Researcher: The target is the starvation-inducible DNA-binding protein.

Target sequence: MAKSNEEVVKVLNQQVANWTVAFTKLHNFHWYVKGPNFFSLHTKFEELYDEASQYIDDLAERILAAGGNPVATLKESLELSIIKEAGKGYKAEEMVEELTHDFDNVSKQLEEAIEVASNAEDDVTEDMFIGMQTSIDKHNWMLKSYLGK

Starting binder: GKNMTPEEREERIAEVKAQIAKDKEYLAIVEELMEAKGYSEENKEMYNLLSKLKNRLKRRIAKYEAELAELQQ

Folding the sequences together gives this model.
């Protein structure tokens, strides 16, 4: 595996880990959200964990195509992820606020990951990260709007 | 290009057209988000990230449009 491929696999695996943790966190929020905005938030959290599931699969297959080994254990995902697991007893607004911080951090990391893919001339991976960043920034705008920010 | 078979050329044309369409869709989203939020000190980090992504998408579209023009000559 070329040295530039190793760097690309590393940033891909960082995202596999992030979205693995996020998948479970979003299920937690989907199950436990209560209050007057239940219908919209319940549906929104489901939309997000479906998107996370698609990212995990796409990222892992990209890693395999590059000759790398995808992160595929919960322990390794927790160790690598910048997204922390859900806390207990969150109100609906606290769930949404935590996601905005998670998505801020993921968007920053994706900007760096795009540079890695671009420098490696890996157009497929670059496009994947650009699509992810665009989608996450739009979701984050919506979540911030929900909070009145 | 000079060293492509006709089949390879048609495949590349299709790939480039698809990439332009995707990047244009992403660009429209990014520009809408930037307009909706605008610049402020409170949102400067997000705005700056969106600005970088916008400029990258514009450069990518220009590059692929130039390649497409060359392939279709």
């Amino acid at each position: 595996m070329a040295k530039s491929n190793e760097e690309v696999v590393k940033v891909l695996n960082q995202q596999v880990a992030n979205w693995t943790v996020a998948f479970t966190k979003l299920h937690n929020f989907h199950w436990y959200v209560k209050g007057p905005n239940f219908f919209s938030l319940h549906t929104k959290f489901e939309e997000l964990y479906d998107e996370a599931s698609q990212y995990i699969d796409d990222l892992a297959e990209r890693i395999l195509a590059a000759g790398g080994n995808p992160v595929a254990t919960l322990k390794e995902s927790l160790e690598l992820s910048i997204i922390k697991e859900a806390g207990k007893g969150y109100k609906a607004e606290e769930m949404v606020e935590e996601l905005t911080h998670d998505f801020d951090n993921v968007s920053k990391q994706l900007e760096e990951a795009i540079e890695v893919a671009s420098n490696a001339e890996d157009d497929v991976t670059e496009d994947m990260f650009i699509g992810m960043q665009t989608s996450i920034d739009k979701h984050n705008w919506m979540l911030k709007s929900y909070l009145g920010k | 290009g000079k060293n492509m078979t006709p089949e390879e050329r048609e495949e590349r044309i299709a790939e480039v057209k698809a990439q332009i369409a995707k990047d244009k869709e992403y660009l429209a989203i990014v520009e809408e988000l930037m307009e909706a939020k605008g610049y402020s000190e409170e949102n400067k980090e997000m705005y700056n990230l969106l600005s970088k992504l916008k400029n990258r998408l514009k450069r990518r579209i220009a590059k692929y449009e130039a390649e497409l023009a060359e392939l279709q000559q």

Modeller: All structures and binding effects here come from computation, not measurement.

Researcher: The first round changes binder methionine 46 to arginine. On helix 2, the methionine rests against target Trp141 and Lys144. What happens?

Modeller: The substitution is predicted to be tolerated, without gain, so the starting design remains the incumbent, our best so far. Arg46 forms a salt bridge with target Asp104 and a hydrogen bond to Asp137's backbone, but repulsion from Lys144 may cancel the benefit.

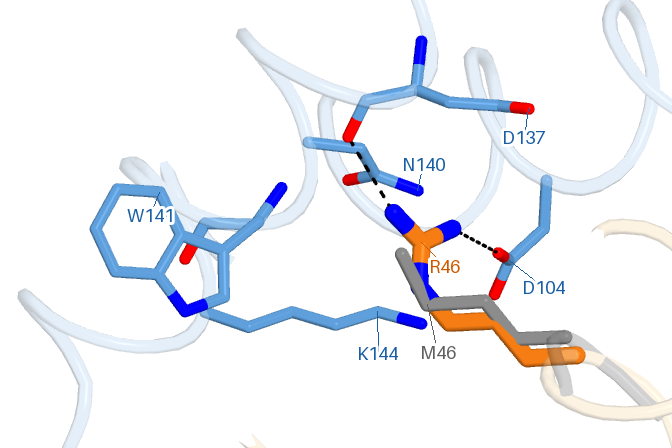
Methionine 46 to arginine near target Asp104, Asp137, Trp141 and Lys144, with the old side chain gray, the new orange and target residues blue. Only one of the repeated predictions is pictured each time, with dashes for its possible hydrogen bonds; the discussion ignores those that don't recur across predictions.

Researcher: What about leucine 33 to asparagine with leucine 49 to aspartate? Leu33, on helix 1, touches target Asp137, Lys138 and Trp141; Leu49, on helix 2, meets target Lys108 and Glu111.

Modeller: That design is far less likely to bind, by the model, and has no reliable placement. Shorter, polar side chains probably sacrifice nonpolar packing, though neither substitution can be blamed individually.

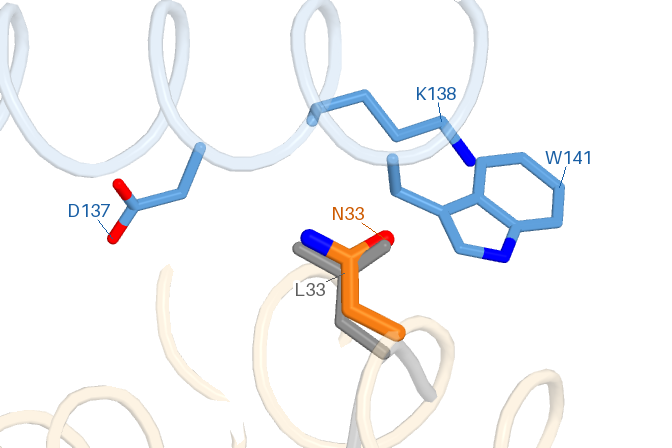
Leucine 33 to asparagine beside target Asp137, Lys138 and Trp141.

Researcher: And isoleucine 29 to tyrosine, where helix 1 lies against target Thr134 and Lys138?

Modeller: It is predicted to be severely damaging. No trustworthy bound arrangement emerges; perhaps the ring is too large for the space isoleucine fills.

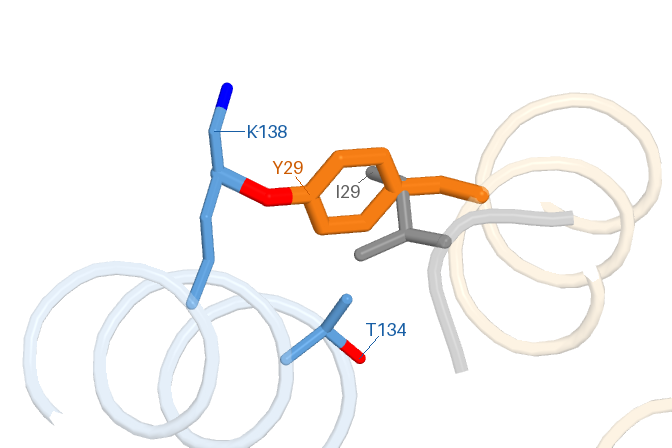
Isoleucine 29 to tyrosine beside target Thr134 and Lys138.

Researcher: Take glutamate 45 to isoleucine with leucine 49 to isoleucine, on helix 2. Glu45 makes a salt bridge with target Lys108, and Leu49 touches that lysine and target Glu111.

Modeller: By the model, binding becomes much less likely. The binder's position is uncertain, but losing the charge pair could hurt, as could isoleucine's branching close to the helical backbone.

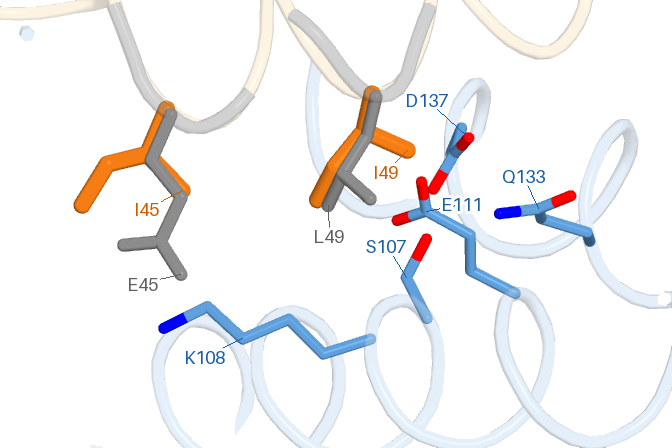
Glutamate 45 and leucine 49, each to isoleucine, near target Lys108 and Glu111.

Researcher: How about leucine 33 to lysine with arginine 56 to lysine? Leu33 sits against target Trp141. Arg56, on helix 2, pairs with target Glu111 and Glu115 while lying across Ile114 and Ile130.

Modeller: Heavy damage is predicted, with no dependable complex to inspect. A charge at 33 may suit the tryptophan poorly, and lysine at 56 may miss the hydrogen bonds that arginine's broad tip allows.

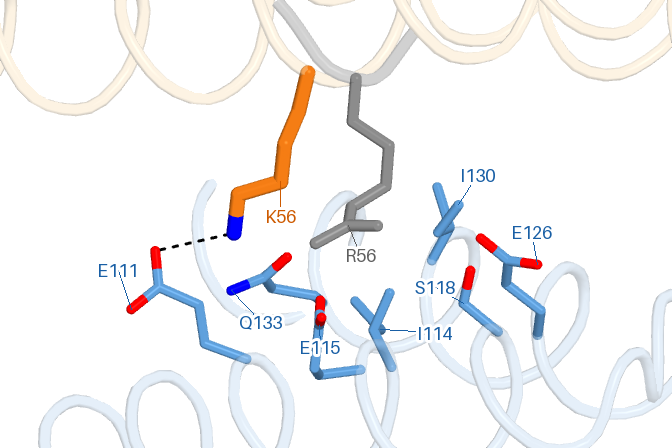
Arginine 56 to lysine near target Glu111, Ile114, Glu115 and Ile130.

Researcher: What of tyrosine 64 to serine? This helix 2 residue only grazes target Asp123.

Modeller: The model finds binding about as likely, and the incumbent stays. Serine makes no lasting target contact, suggesting the ring contributes little.

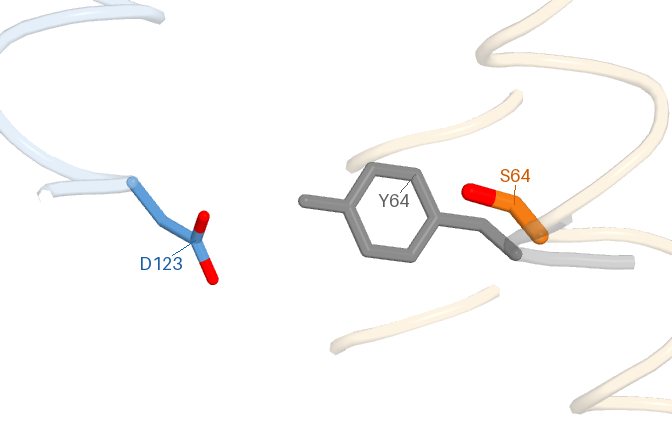
Tyrosine 64 to serine near target Asp123.

Researcher: Next is lysine 37 to methionine, on helix 1. The lysine leans on target Trp141 and hydrogen-bonds to the backbone of target Lys149.

Modeller: This is predicted to be advantageous and becomes the incumbent. Met37 gives up the hydrogen bond but keeps the tryptophan contact, and binder Met46 now reaches target Asp137. An uncharged, flexible chain plausibly sits more comfortably against the ring.

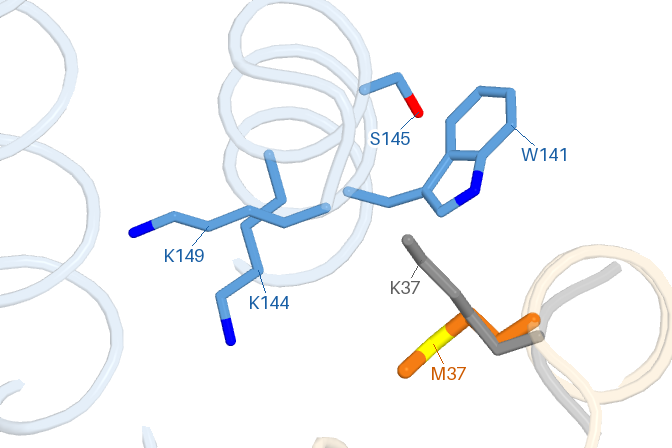
Lysine 37 to methionine near target Trp141 and Lys149.

Researcher: With Met37 carried forward, consider leucine 50 to glutamine and arginine 56 to tyrosine. Leu50, on helix 2, touches target Asp137; Arg56 pairs with target Glu111 and Glu115.

Modeller: The pair makes binding far less likely, by the model. Gln50 hydrogen-bonds to target Asp137 and Tyr56 to target Glu126, but these probably cannot repay the lost salt bridges and reduced packing elsewhere.

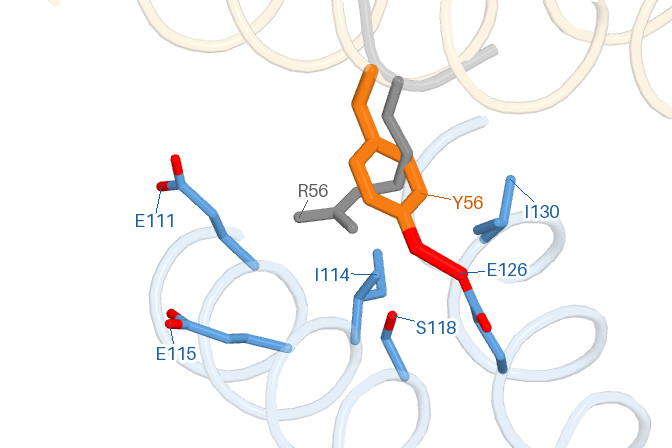
Arginine 56 to tyrosine near target Glu111, Ile114, Glu115 and Glu126.

Researcher: And tyrosine 26 to phenylalanine with tyrosine 64 to arginine? Tyr26, on helix 1, covers target Ile130, Gly131 and Thr134, while Tyr64 skims target Asp123.

Modeller: Together they are predicted to be very damaging. Phe26 keeps the packing; Arg64 pairs with target Asp127, which loses its hydrogen bond from binder Gln19. These contacts don't readily explain so large a drop.

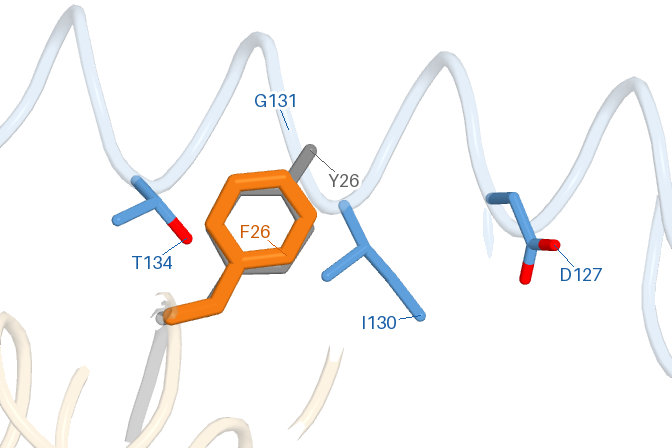
Tyrosine 26 to phenylalanine beside target Asp127, Ile130, Gly131 and Thr134.

Researcher: What about tyrosine 26 to arginine, over that same patch, with arginine 60 to histidine? On helix 2, Arg60 forms salt bridges with target Glu126 and Asp127 and touches Ile130.

Modeller: This design is more likely to bind, by the model, so both substitutions join the incumbent. Arg26 engages target Asp127's charge and backbone while still resting on Ile130 and Thr134. His60 hydrogen-bonds to target Glu126. Arginine's long stem and charged tip may suit a nonpolar patch bordered by acid, though the credit belongs to the pair.

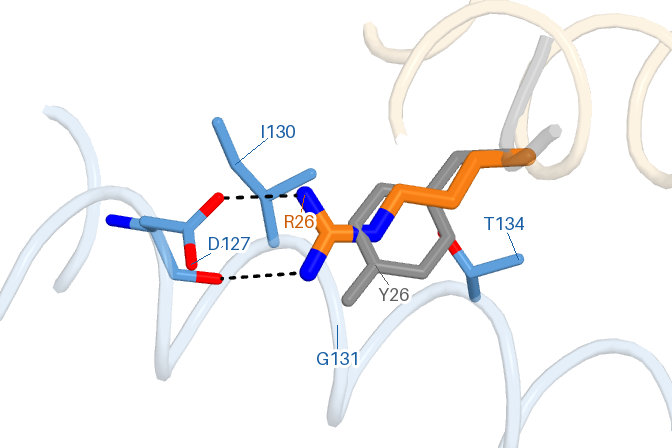
Tyrosine 26 to arginine beside target Asp127, Ile130, Gly131 and Thr134.

Researcher: Now take methionine 46 to glutamine with histidine 60 to arginine. Met46 contacts target Asp137, Asn140, Trp141 and Lys144; His60 holds target Glu126.

Modeller: They are predicted to be tolerated, leaving the incumbent in place. Gln46 hydrogen-bonds to target Lys144 but packs less widely, and Arg60 recovers its salt bridges. The effects may each be small, or may offset one another.

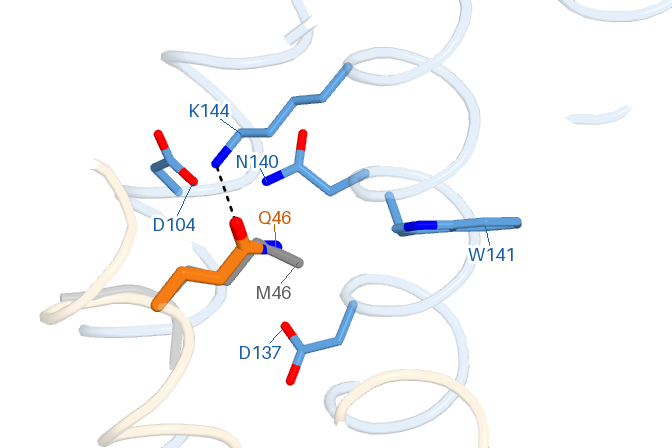
Methionine 46 to glutamine near target Asp137, Asn140, Trp141 and Lys144.

Researcher: How do lysine 22 to arginine and glutamate 45 to aspartate fare? Lys22, on helix 1, pairs with target Asp127, and Glu45 with target Lys108.

Modeller: Predicted binding is essentially unchanged, and neither is kept. Arg22 preserves its salt bridge, while the shorter Asp45 hardly reaches target Lys108, suggesting that the latter pairing is dispensable.

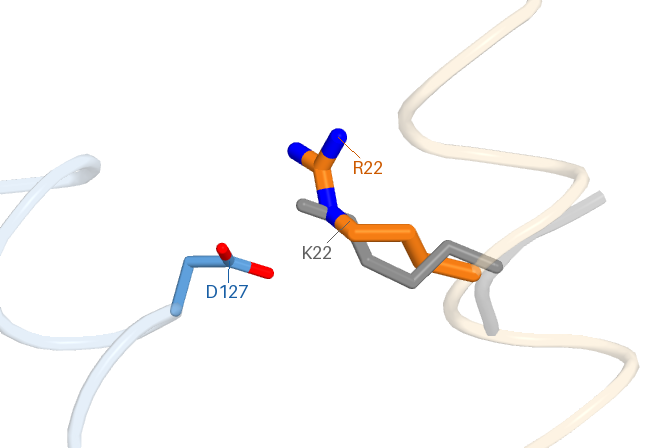
Lysine 22 to arginine beside target Asp127.

Researcher: And alanine 36 to threonine, where helix 1 meets target Trp141?

Modeller: The prediction is that it is tolerated, without displacing the incumbent. Threonine touches the same ring, so there seems to be room for a slightly larger residue.

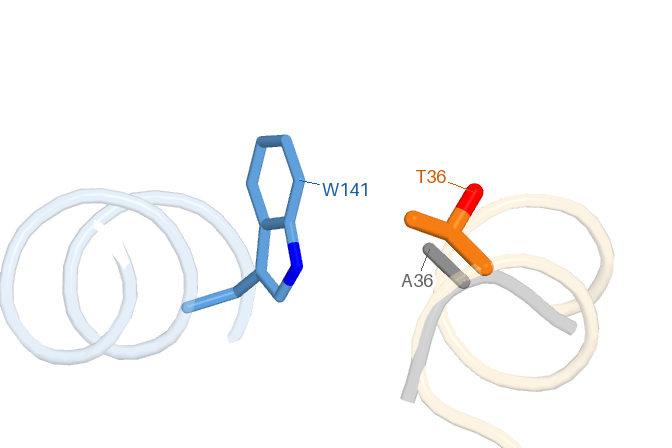
Alanine 36 to threonine beside target Trp141.

Researcher: This round changes leucine 33 to tyrosine, against target Asp137, Lys138 and Trp141. What follows?

Modeller: Binding is much less likely, by the model. Tyr33 loses target Lys138, and although binder Glu32 now reaches target Trp141, binder Met37 and Met46 both lose it. The bulky ring probably disrupts its neighbours' fit.

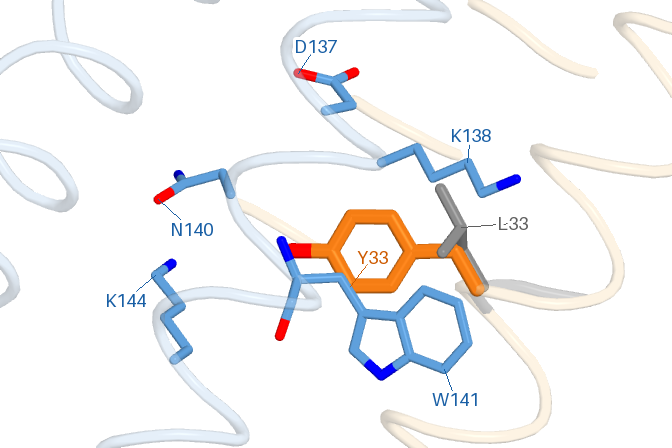
Leucine 33 to tyrosine near target Asp137, Lys138 and Trp141.

Researcher: What about leucine 33 to phenylalanine, at that same site, with leucine 53 to phenylalanine? Leu53, on helix 2, touches target Gln133 and Thr134.

Modeller: The combination is predicted to be strongly damaging. Both rings retain the leucines' contacts, and Phe53 adds target Ile130, but binder Ile29, Met46 and Leu49 each lose some packing. Extra bulk may shift the helices, at a cost that new salt bridges from binder Lys63 don't cover.

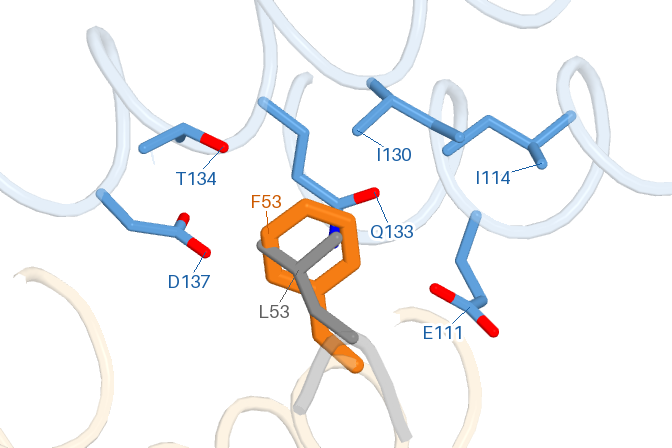
Leucine 53 to phenylalanine near target Ile130, Gln133 and Thr134.

Researcher: Consider methionine 46 to tyrosine with arginine 56 to glutamine. Met46 lies against target Trp141 and its neighbours; Arg56 now pairs with target Glu111, Glu115 and Glu126.

Modeller: The model rates this less likely to bind. Tyr46 keeps much of the packing and hydrogen-bonds to target Asp137's backbone, whereas Gln56 retains only target Ile114. The missing salt bridges are a plausible cause, though not an isolated one.

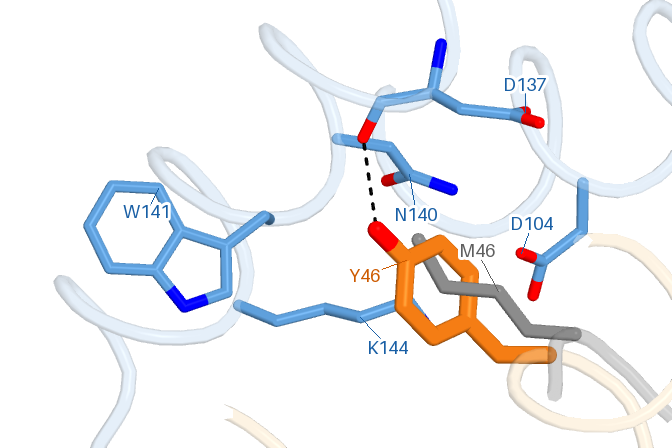
Methionine 46 to tyrosine near target Asp137, Asn140, Trp141 and Lys144.

Researcher: And aspartate 23 to lysine with histidine 60 to methionine? Asp23, on helix 1, sits near the like-charged target Asp127; His60 hydrogen-bonds to target Glu126.

Modeller: That is predicted to be damaging. Lys23 gains a salt bridge to target Asp127, but binder Gln19 loses its hydrogen bond there, and Met60 leaves target Glu126 for Ile130. The lost polar contacts may outweigh the relief of repulsion.

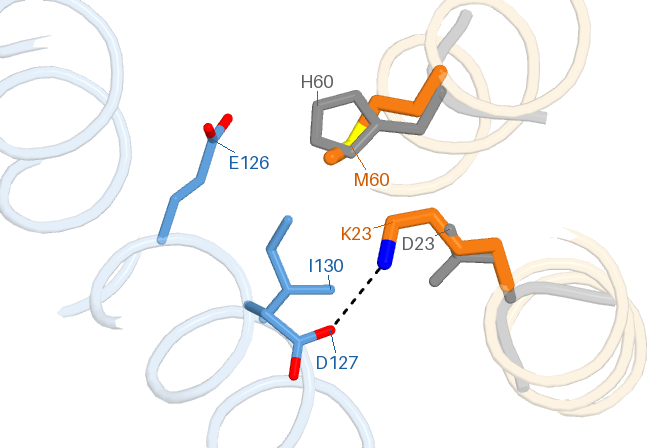
Aspartate 23 to lysine and histidine 60 to methionine near target Glu126, Asp127 and Ile130.

Researcher: Which design ranks highest overall?

Modeller: The one carrying lysine 37 to methionine, tyrosine 26 to arginine and arginine 60 to histidine. By the model, it is far more likely to bind than the start, and its interface is confidently predicted.

Its sequence: GKNMTPEEREERIAEVKAQIAKDKERLAIVEELMEAMGYSEENKEMYNLLSKLKNRLKRHIAKYEAELAELQQ

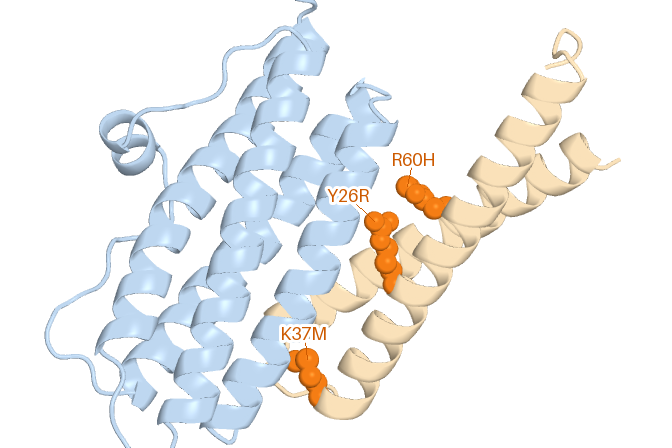
The final complex, with the target pale blue, the binder pale orange and side chains that differ from the start as orange spheres.

Researcher: So what does this target want from a binder?

Modeller: Around target Trp141, the predictions favor nonpolar side chains of modest bulk: binder Leu33, Met37 and Met46, with alanine or threonine at 36. Position 46 also accepts some polar replacements. Binder Ile29, Leu49, Leu50 and Leu53 continue the packing along the target's helices.

Where target Glu111, Glu115, Glu126 and Asp127 border Ile114 and Ile130, the predictions favor binder arginines at 26 and 56, offering both charge and packing. Alongside them go a positive residue at 22, hydrogen bonding from Gln19, and histidine or possibly arginine at 60.

They disfavor tyrosine at 29 or 33. With less certainty, because those substitutions come in pairs, they also argue against replacing Arg56 or making the interface leucines polar or aromatic. A new salt bridge is no guarantee of better predicted binding, especially when neighbouring contacts are lost.